Our target is an N-acetyltransferase from Bacteroidota, possibly a single domain of it: MASINYRSEVLSSDPDTIERLIRSSGFFYENEIPVARSLAEETLQQGEKSGYKFIFAEQDGKTVGYAAYGFVDGTDATYDLYWIAVDDSLRGKGIGKGILLKLIQSLKEENARHLIAETSSLKKYDPTRNFYLKTGFVQQAVLPDFYRLGDDKIFFVLKLNSLTPANS

We start from this 78-residue minibinder: EKYVTREQYERLRRIAEASGNPALEFIVRYIAYRLFDKNAPRMTLRELLREVAKEVLNGGRFDEDLTRFYDAIKEMRR

The predicted pose of the binder on its target:
Amino acid sequence: MASINYRSEVLSSDPDTIERLIRSSGFFYENEIPVARSLAEETLQQGEKSGYKFIFAEQDGKTVGYAAYGFVDGTDATYDLYWIAVDDSLRGKGIGKGILLKLIQSLKEENARHLIAETSSLKKYDPTRNFYLKTGFVQQAVLPDFYRLGDDKIFFVLKLNSLTPANS
Amino acid sequence: EKYVTREQYERLRRIAEASGNPALEFIVRYIAYRLFDKNAPRMTLRELLREVAKEVLNGGRFDEDLTRFYDAIKEMRR
């Protein structure tokens, strides 16, 4: 497989790229796509002040996947993973794991302590939950019926290396 | 960045009540905590927008009420 390069800078073409990647997944409805685009659009306008961060995976000059994440205000170095999307034609080739590993590397450079991923209990999201478990996340909490009856919110936490212990 | 005001909270609370959507009701209760509890850190509109965007994108489910919430908050930031 050709090498994967990663970038964190959002390019003016990326809202369209995100839309393409998200549509290929089949997980999103049409009214959700503008929300996904807007994270990148706000970052283009505001830079780091948007509070959104990105990792884009590129192969042969084409963006083939991305992750969106951000700091959780009011915490000691906790971050949320909002979504990882990979070009559907390239799924099963380890690209999603590669994006996550690059994200983890970036978070460690920022002295992050935790990365949180949240998803649904519905069977549709079994692959997502399995991906988190296989990459080292641990299920830490469940909010029953959060979305609808029978559709729980599940919290997965990846512990990054702890910061220096609190001084005595 | 602008903090969530009482007027903005009241507007969002009315949207959530009209919807009957449990996810919106949870978010509105969290806003109330951040706004009215004297020990809670203040919540910015940017922080609130990120929380709602996370819910819209988390799991990829159709939820028109969450999307309306997101749009209302985005408008409040302008």
């Amino acid at each position: 497989m050709a090498s994967i390069n990663y970038r964190s800078e959002v390019l003016s073409s990326d809202p369209d790229t995100i839309e393409r990647l998200i549509r290929s997944s089949g997980f999103f409805y049409e009214n959700e796509i503008p929300v996904a685009r807007s994270l990148a659009e706000e970052t283009l306008q505001q830079g780091e002040k948007s509070g959104y961060k990105f990792i884009f995976a590129e192969q042969d000059g084409k963006t083939v996947g991305y992750a969106a994440y951000g700091f959780v205000d009011g915490t000691d170095a906790t971050y949320d993973l909002y979504w990882i999307a990979v070009d559907d034609s390239l799924r099963g080739k380890g690209i999603g794991k590669g994006i996550l590993l690059k994200l983890i590397q970036s978070l460690k450079e920022e002295n992050a302590r935790h990365l949180i991923a949240e998803t649904s209990s519905l069977k549709k999201y079994d692959p997502t939950r399995n991906f988190y478990l296989k990459t080292g996340f641990v299920q830490q909490a469940v909010l029953p019926d959060f979305y609808r009856l029978g559709d729980d919110k599940i919290f997965f936490v990846l512990k990054l290396n702890s910061l220096t212990p609190a001084n005595s | 960045e602008k903090y969530v005001t009482r007027e903005q909270y009241e507007r969002l609370r009315r949207i959530a009540e009209a919807s009957g959507n449990p996810a919106l009701e949870f978010i509105v209760r969290y806003i109330a905590y951040r706004l009215f509890d004297k020990n809670a850190p203040r919540m910015t509109l940017r922080e609130l927008l990120r929380e709602v965007a996370k819910e819209v994108l988390n799991g990829g489910r159709f939820d028109e009420d969450l999307t309306r919430f997101y749009d209302a908050i985005k408008e409040m930031r302008r």

The binder lays its third helix and the following loop across the target. That site offers a nonpolar patch around Phe28 and Val35, an aromatic loop carrying Phe146 and Tyr147, and several acidic residues, including Asp73, Asp80 and Glu118. All the structures and binding outcomes we discuss are computational predictions, not measurements.

We begin with Arg61Lys. The binder's Arg61 sits in the loop after helix 3, resting against the target's Tyr147. From what the model says, this substitution likely has no effect on binding. Lysine only grazes the target's Tyr29 and Arg148, but it is still long and positive, which may be enough here. We keep the starting design as the current lead.

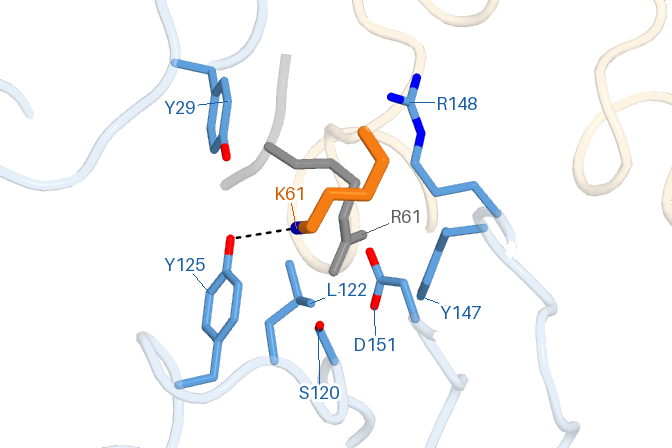
Arg61Lys near the target's Tyr29, Tyr147 and Arg148, with the old side chain in gray (overlaid on the new pose), the new one in orange and target residues in blue. These views use one predicted model apiece and draw its polar contacts as dashes; only those that persist from model to model count as bonds in the text.

Next door is Phe62Asn, where the phenylalanine leans on the target's Asn31. With this substitution in place, the binder is predicted to outperform the current lead. Asn62 lies against the target's Tyr29, and its backbone hydrogen-bonds to Glu32. A smaller, polar residue probably lets the loop settle against this polar edge. We carry it forward.

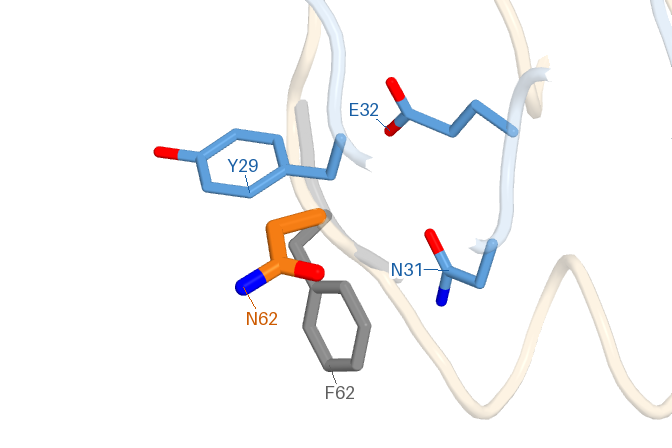
Phe62Asn beside the target's Tyr29, Asn31 and Glu32.

Now take Arg61Tyr. In the current lead, Arg61 touches the target's Tyr147, forms a salt bridge with Asp151 and bonds through its backbone to Glu32. It seems from the prediction that this mutant binds less strongly. Tyrosine reaches the target's Arg148 and Asp151 but cannot make a salt bridge, a plausible cause, and the binder's Asn62 loses its backbone hydrogen bond. We leave it behind.

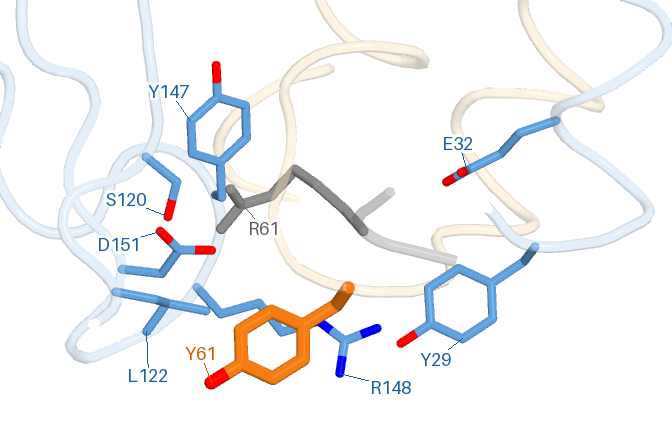
Arg61Tyr among the target's Tyr147, Arg148 and Asp151.

Ala53Asp/Leu57Arg changes two residues in helix 3. Ala53 brushes the target's Val35, Leu39 and Trp83, while Leu57 nestles among Phe28, Glu32, Val35, Ala36 and Trp83. For predicted binding, the pair is severely detrimental. The model finds no reliable placement for this mutant. Burying charges in a greasy patch is the likely problem, though we cannot apportion the blame. The current lead stands.

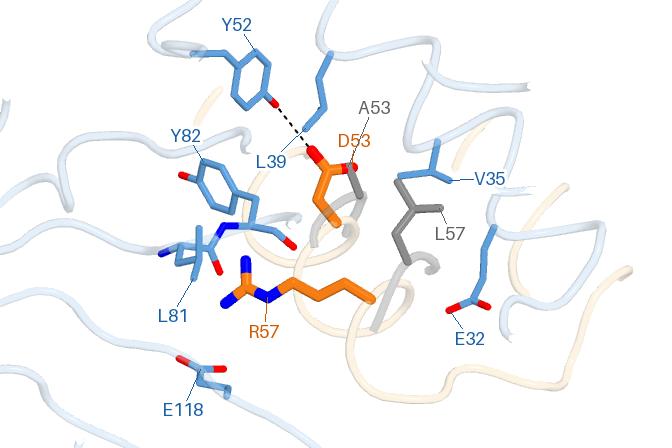
Ala53Asp/Leu57Arg near the target's Glu32, Val35 and Leu39.

In the same helix we try Arg50Lys, where arginine contacts the target's Tyr52 and pairs with Asp73. The thing to know is that this substitution is expected to strengthen the interaction. Lysine keeps both contacts and adds a hydrogen bond to the backbone of the target's Phe71, so its compact tip may fit better. This becomes the current lead.

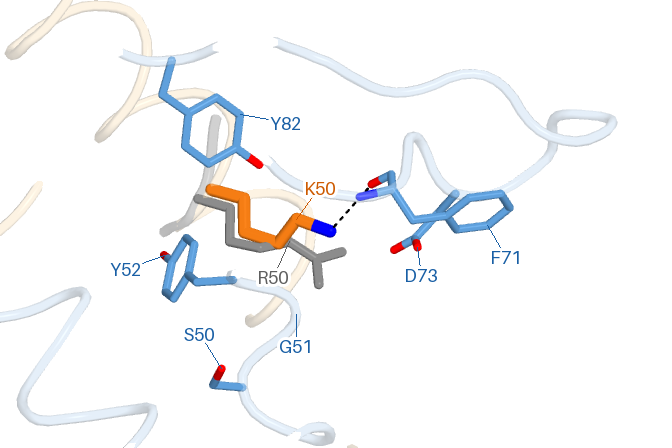
Arg50Lys with the target's Tyr52, Phe71 and Asp73.

On this background we test Arg61Tyr again, with arginine still engaging the target's Glu32, Tyr147 and Asp151. The computed verdict is a much worse binder. No trustworthy pose emerges, so we have no new contacts to inspect, although losing the positive charge remains a reasonable suspect. Arginine stays.

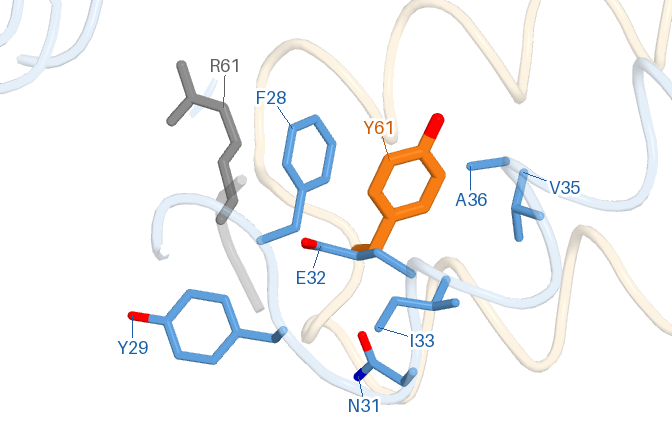
Arg61Tyr overlaid on the earlier design's pose, near the target's Tyr29, Asn31 and Glu32.

Arg46Lys alters a helix 3 residue that bonds to the backbone of the target's Lys49 and forms a salt bridge with Asp73. The model says binding is likely unaffected. Lysine retains the hydrogen bond and touches the target's Ser50, but gives up the bridge. Perhaps that matters little because the binder's Lys50 already pairs with Asp73. We keep the current lead.

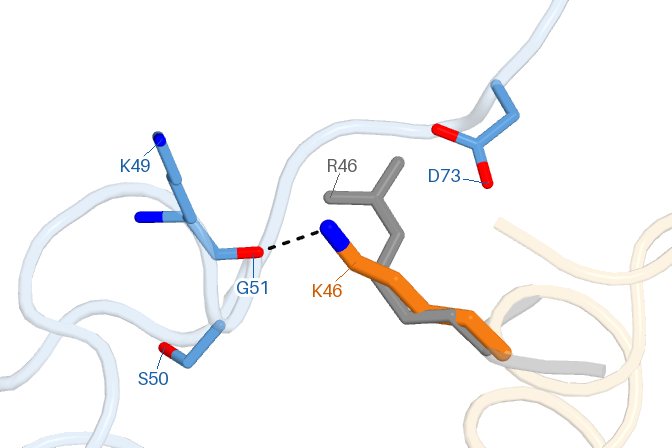
Arg46Lys beside the target's Lys49, Ser50 and Asp73.

Consider Ala23Pro/Leu49Lys. Ala23, in helix 2, rests on the target's Phe146, and Leu49, in helix 3, skims Glu42 and Tyr52. With both substitutions, the binder outperforms the current lead in the model. Proline spreads over the target's Phe146 and Tyr147, while lysine forms a salt bridge with Glu42 and a hydrogen bond with Tyr52. Either could explain the gain, and we carry both forward.

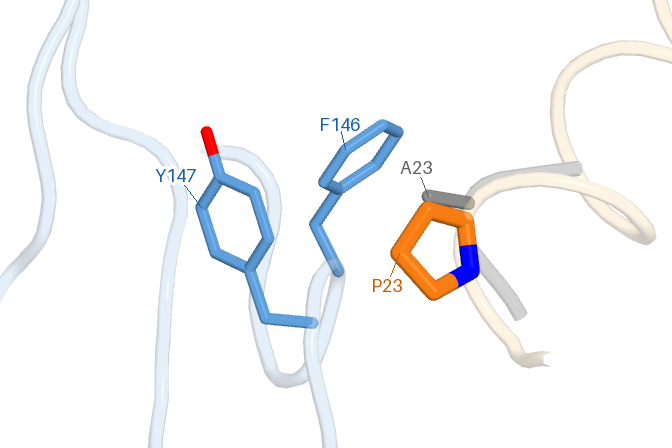
Ala23Pro against the target's Phe146 and Tyr147.

Then comes Glu51Arg/Arg61Ser. Glu51, in helix 3, sits near the like charge of the target's Asp80, and Arg61's partners now include Ser120, Tyr125, Tyr147 and Asp151. This mutant is expected to bind less strongly than the current lead. Arg51 finds no lasting partner, and Ser61 scarcely reaches the target. Losing Arg61's network may outweigh any relief of repulsion, but the effects are not separated. We keep neither.

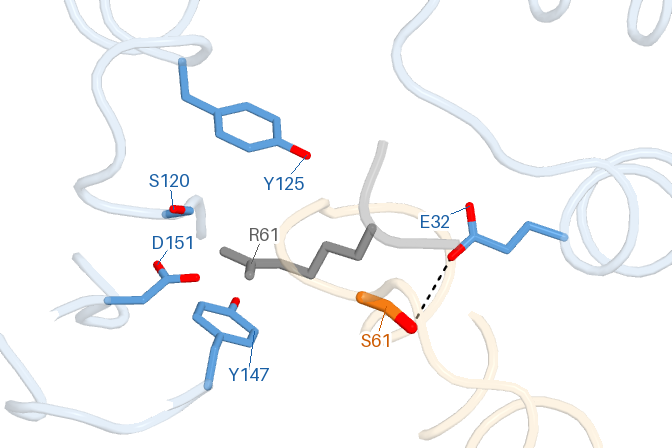
Arg61Ser near the target's Ser120, Tyr125, Tyr147 and Asp151.

Thr44Arg/Lys74Met involves the rim, where the binder's loop residue Thr44 just reaches the target's Asp73, and Lys74 in helix 4 just reaches Ser38. For binding, the combination is computed to be detrimental. Neither new side chain holds a contact, and the binder's Glu47 and Leu57 slip off the target's Asp73 and Leu39, respectively. These small shifts offer no clear explanation, and we set the pair aside.

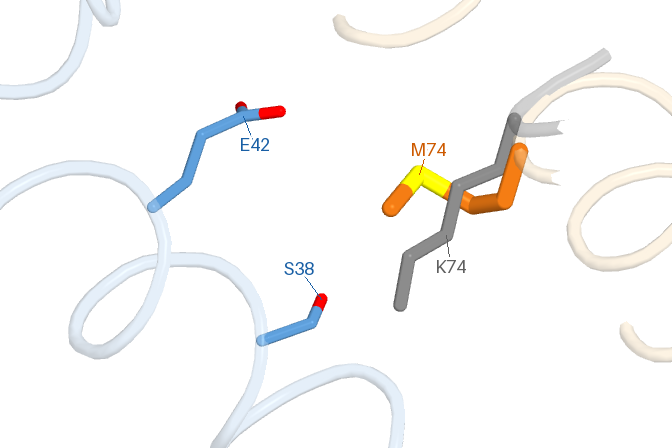
Lys74Met near the target's Ser38 and Glu42.

Also in helix 4 is Asp71Trp, at a position with no consistent target contact. This substitution strengthens the modelled interaction. Tryptophan covers the target's Pro34, Val35 and Ser38, and the binder's Lys74 gains a salt bridge with Glu42. The broad ring probably buries surface that aspartate left open. We adopt it as the current lead.

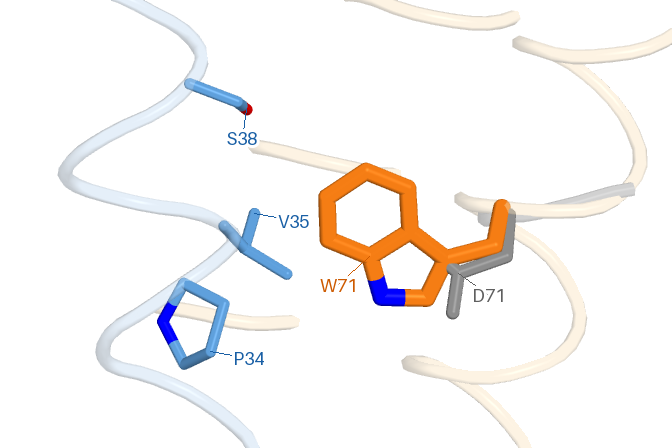
Asp71Trp with the target's Pro34, Val35 and Ser38.

Lys50Arg/Arg61Tyr comes next. Lys50 engages the target's Gly51, Tyr52, Phe71 and Asp73, while Arg61 engages Glu32, Tyr125, Tyr147 and Asp151. The prediction is a far worse binder. Arg50 lacks the bond to the target's Phe71, and Tyr61 lies on Tyr147 and Arg148 without arginine's polar links. Both losses may contribute, and the current lead stands.

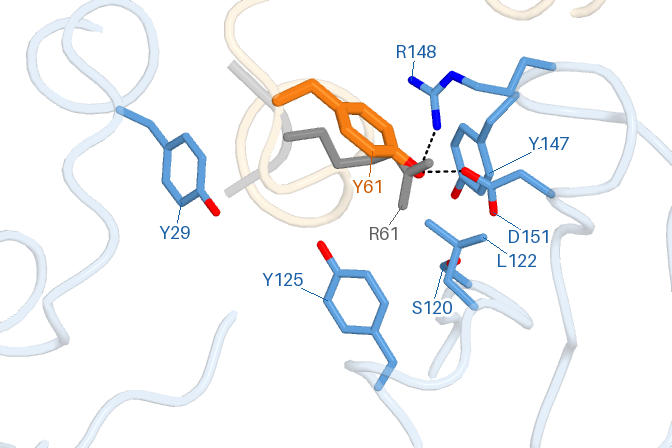
Arg61Tyr near the target's Tyr125, Tyr147, Arg148 and Asp151.

With Asn62His, we replace a residue that touches the target's Tyr29 and hydrogen-bonds to Asn31 and, through its backbone, Glu32. According to the model, this likely diminishes binding. Histidine preserves everything except the bond to Asn31. As with phenylalanine earlier, a ring seems to suit this spot less well than a small amide, so asparagine stays.

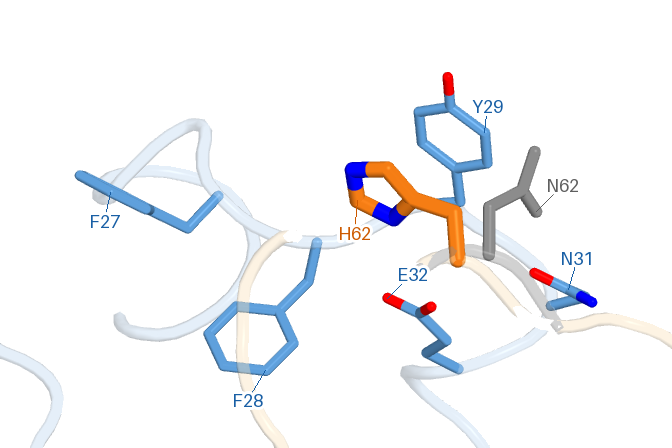
Asn62His beside the target's Tyr29, Asn31 and Glu32.

We also try Arg61Tyr alone on the current lead, where arginine engages the target's Glu32, Tyr125, Tyr147 and Asp151. The mutant is predicted to underperform by a wide margin. Tyrosine touches only the target's Tyr147 and Arg148, and the binder's Lys49, Asn62 and Trp71 each lose a contact. Arginine apparently helps seat the wider interface, and we retain it.

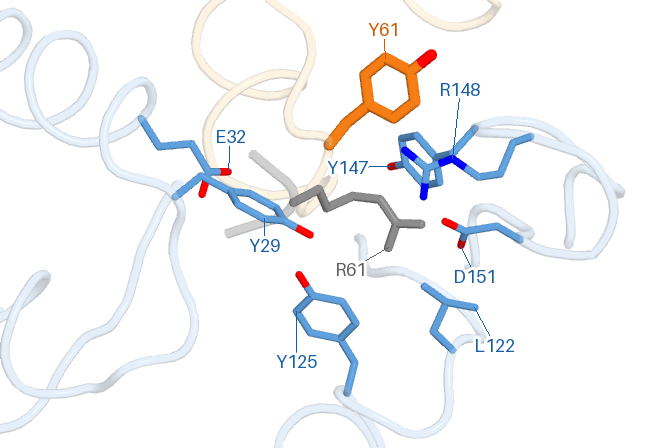
Arg61Tyr among the target's Glu32, Tyr125, Tyr147 and Asp151.

Tyr33Leu changes a helix 2 residue that makes no regular contact with the target. This mutant seems, by computation, to bind about as strongly as the current lead. Leucine makes no regular contact either, which presumably explains the indifference. We keep tyrosine.

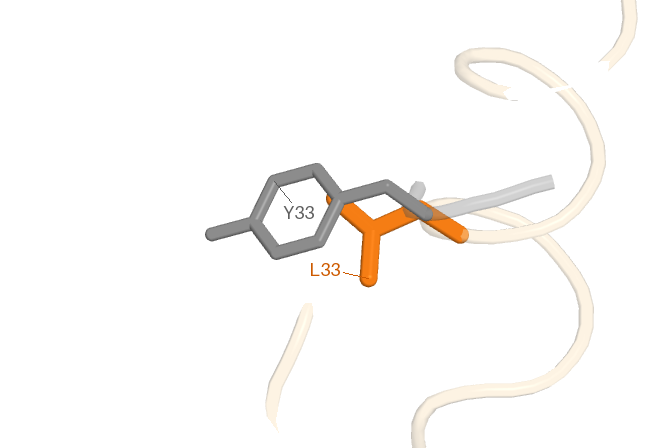
Tyr33Leu, with no target residue close enough to be drawn.

Trp71Leu replaces the ring lying across the target's Pro34, Val35 and Ser38. For predicted binding, it is detrimental. Leucine holds none of those contacts, and the binder's Lys74 loses its bridge to Glu42. Since aspartate also failed to engage here, size and reach appear to matter beyond being nonpolar. Tryptophan stays.

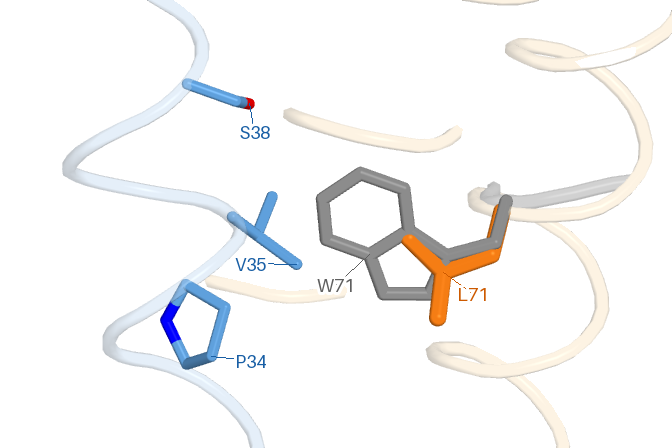
Trp71Leu near the target's Pro34, Val35 and Ser38.

Our best design therefore carries Ala23Pro/Leu49Lys/Arg50Lys/Phe62Asn/Asp71Trp. Its interface is modelled with confidence, and it is predicted to bind far better than the starting design.

Here is its sequence: EKYVTREQYERLRRIAEASGNPPLEFIVRYIAYRLFDKNAPRMTLRELKKEVAKEVLNGGRNDEDLTRFYWAIKEMRR

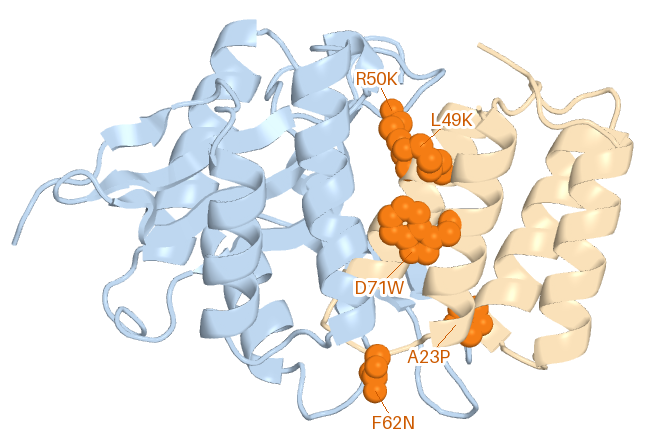
The final complex, with the target in pale blue, the binder in pale orange and side chains that differ from the start as orange spheres.

So what does this target want? The predictions favor nonpolar side chains at binder positions 53 and 57, facing the patch around the target's Phe28 and Val35, and a large aromatic at 71 to cover Pro34, Val35 and Ser38. They favor lysine at 50, reaching the target's Asp73 and the backbone of Phe71. Proline at 23 and lysine at 49 are favored as a pair, meeting the target's aromatic loop and Glu42, respectively. The binder's Lys54, never varied, pairs with the target's Asp80 and Glu118.

In the binder's loop, the predictions favor a long, positive side chain at 61, where arginine reaches the target's Asp151, and a small amide at 62 for Asn31. They argue against tyrosine at 61, rings at 62, shrinking the tryptophan at 71 and charging positions 53 and 57 together.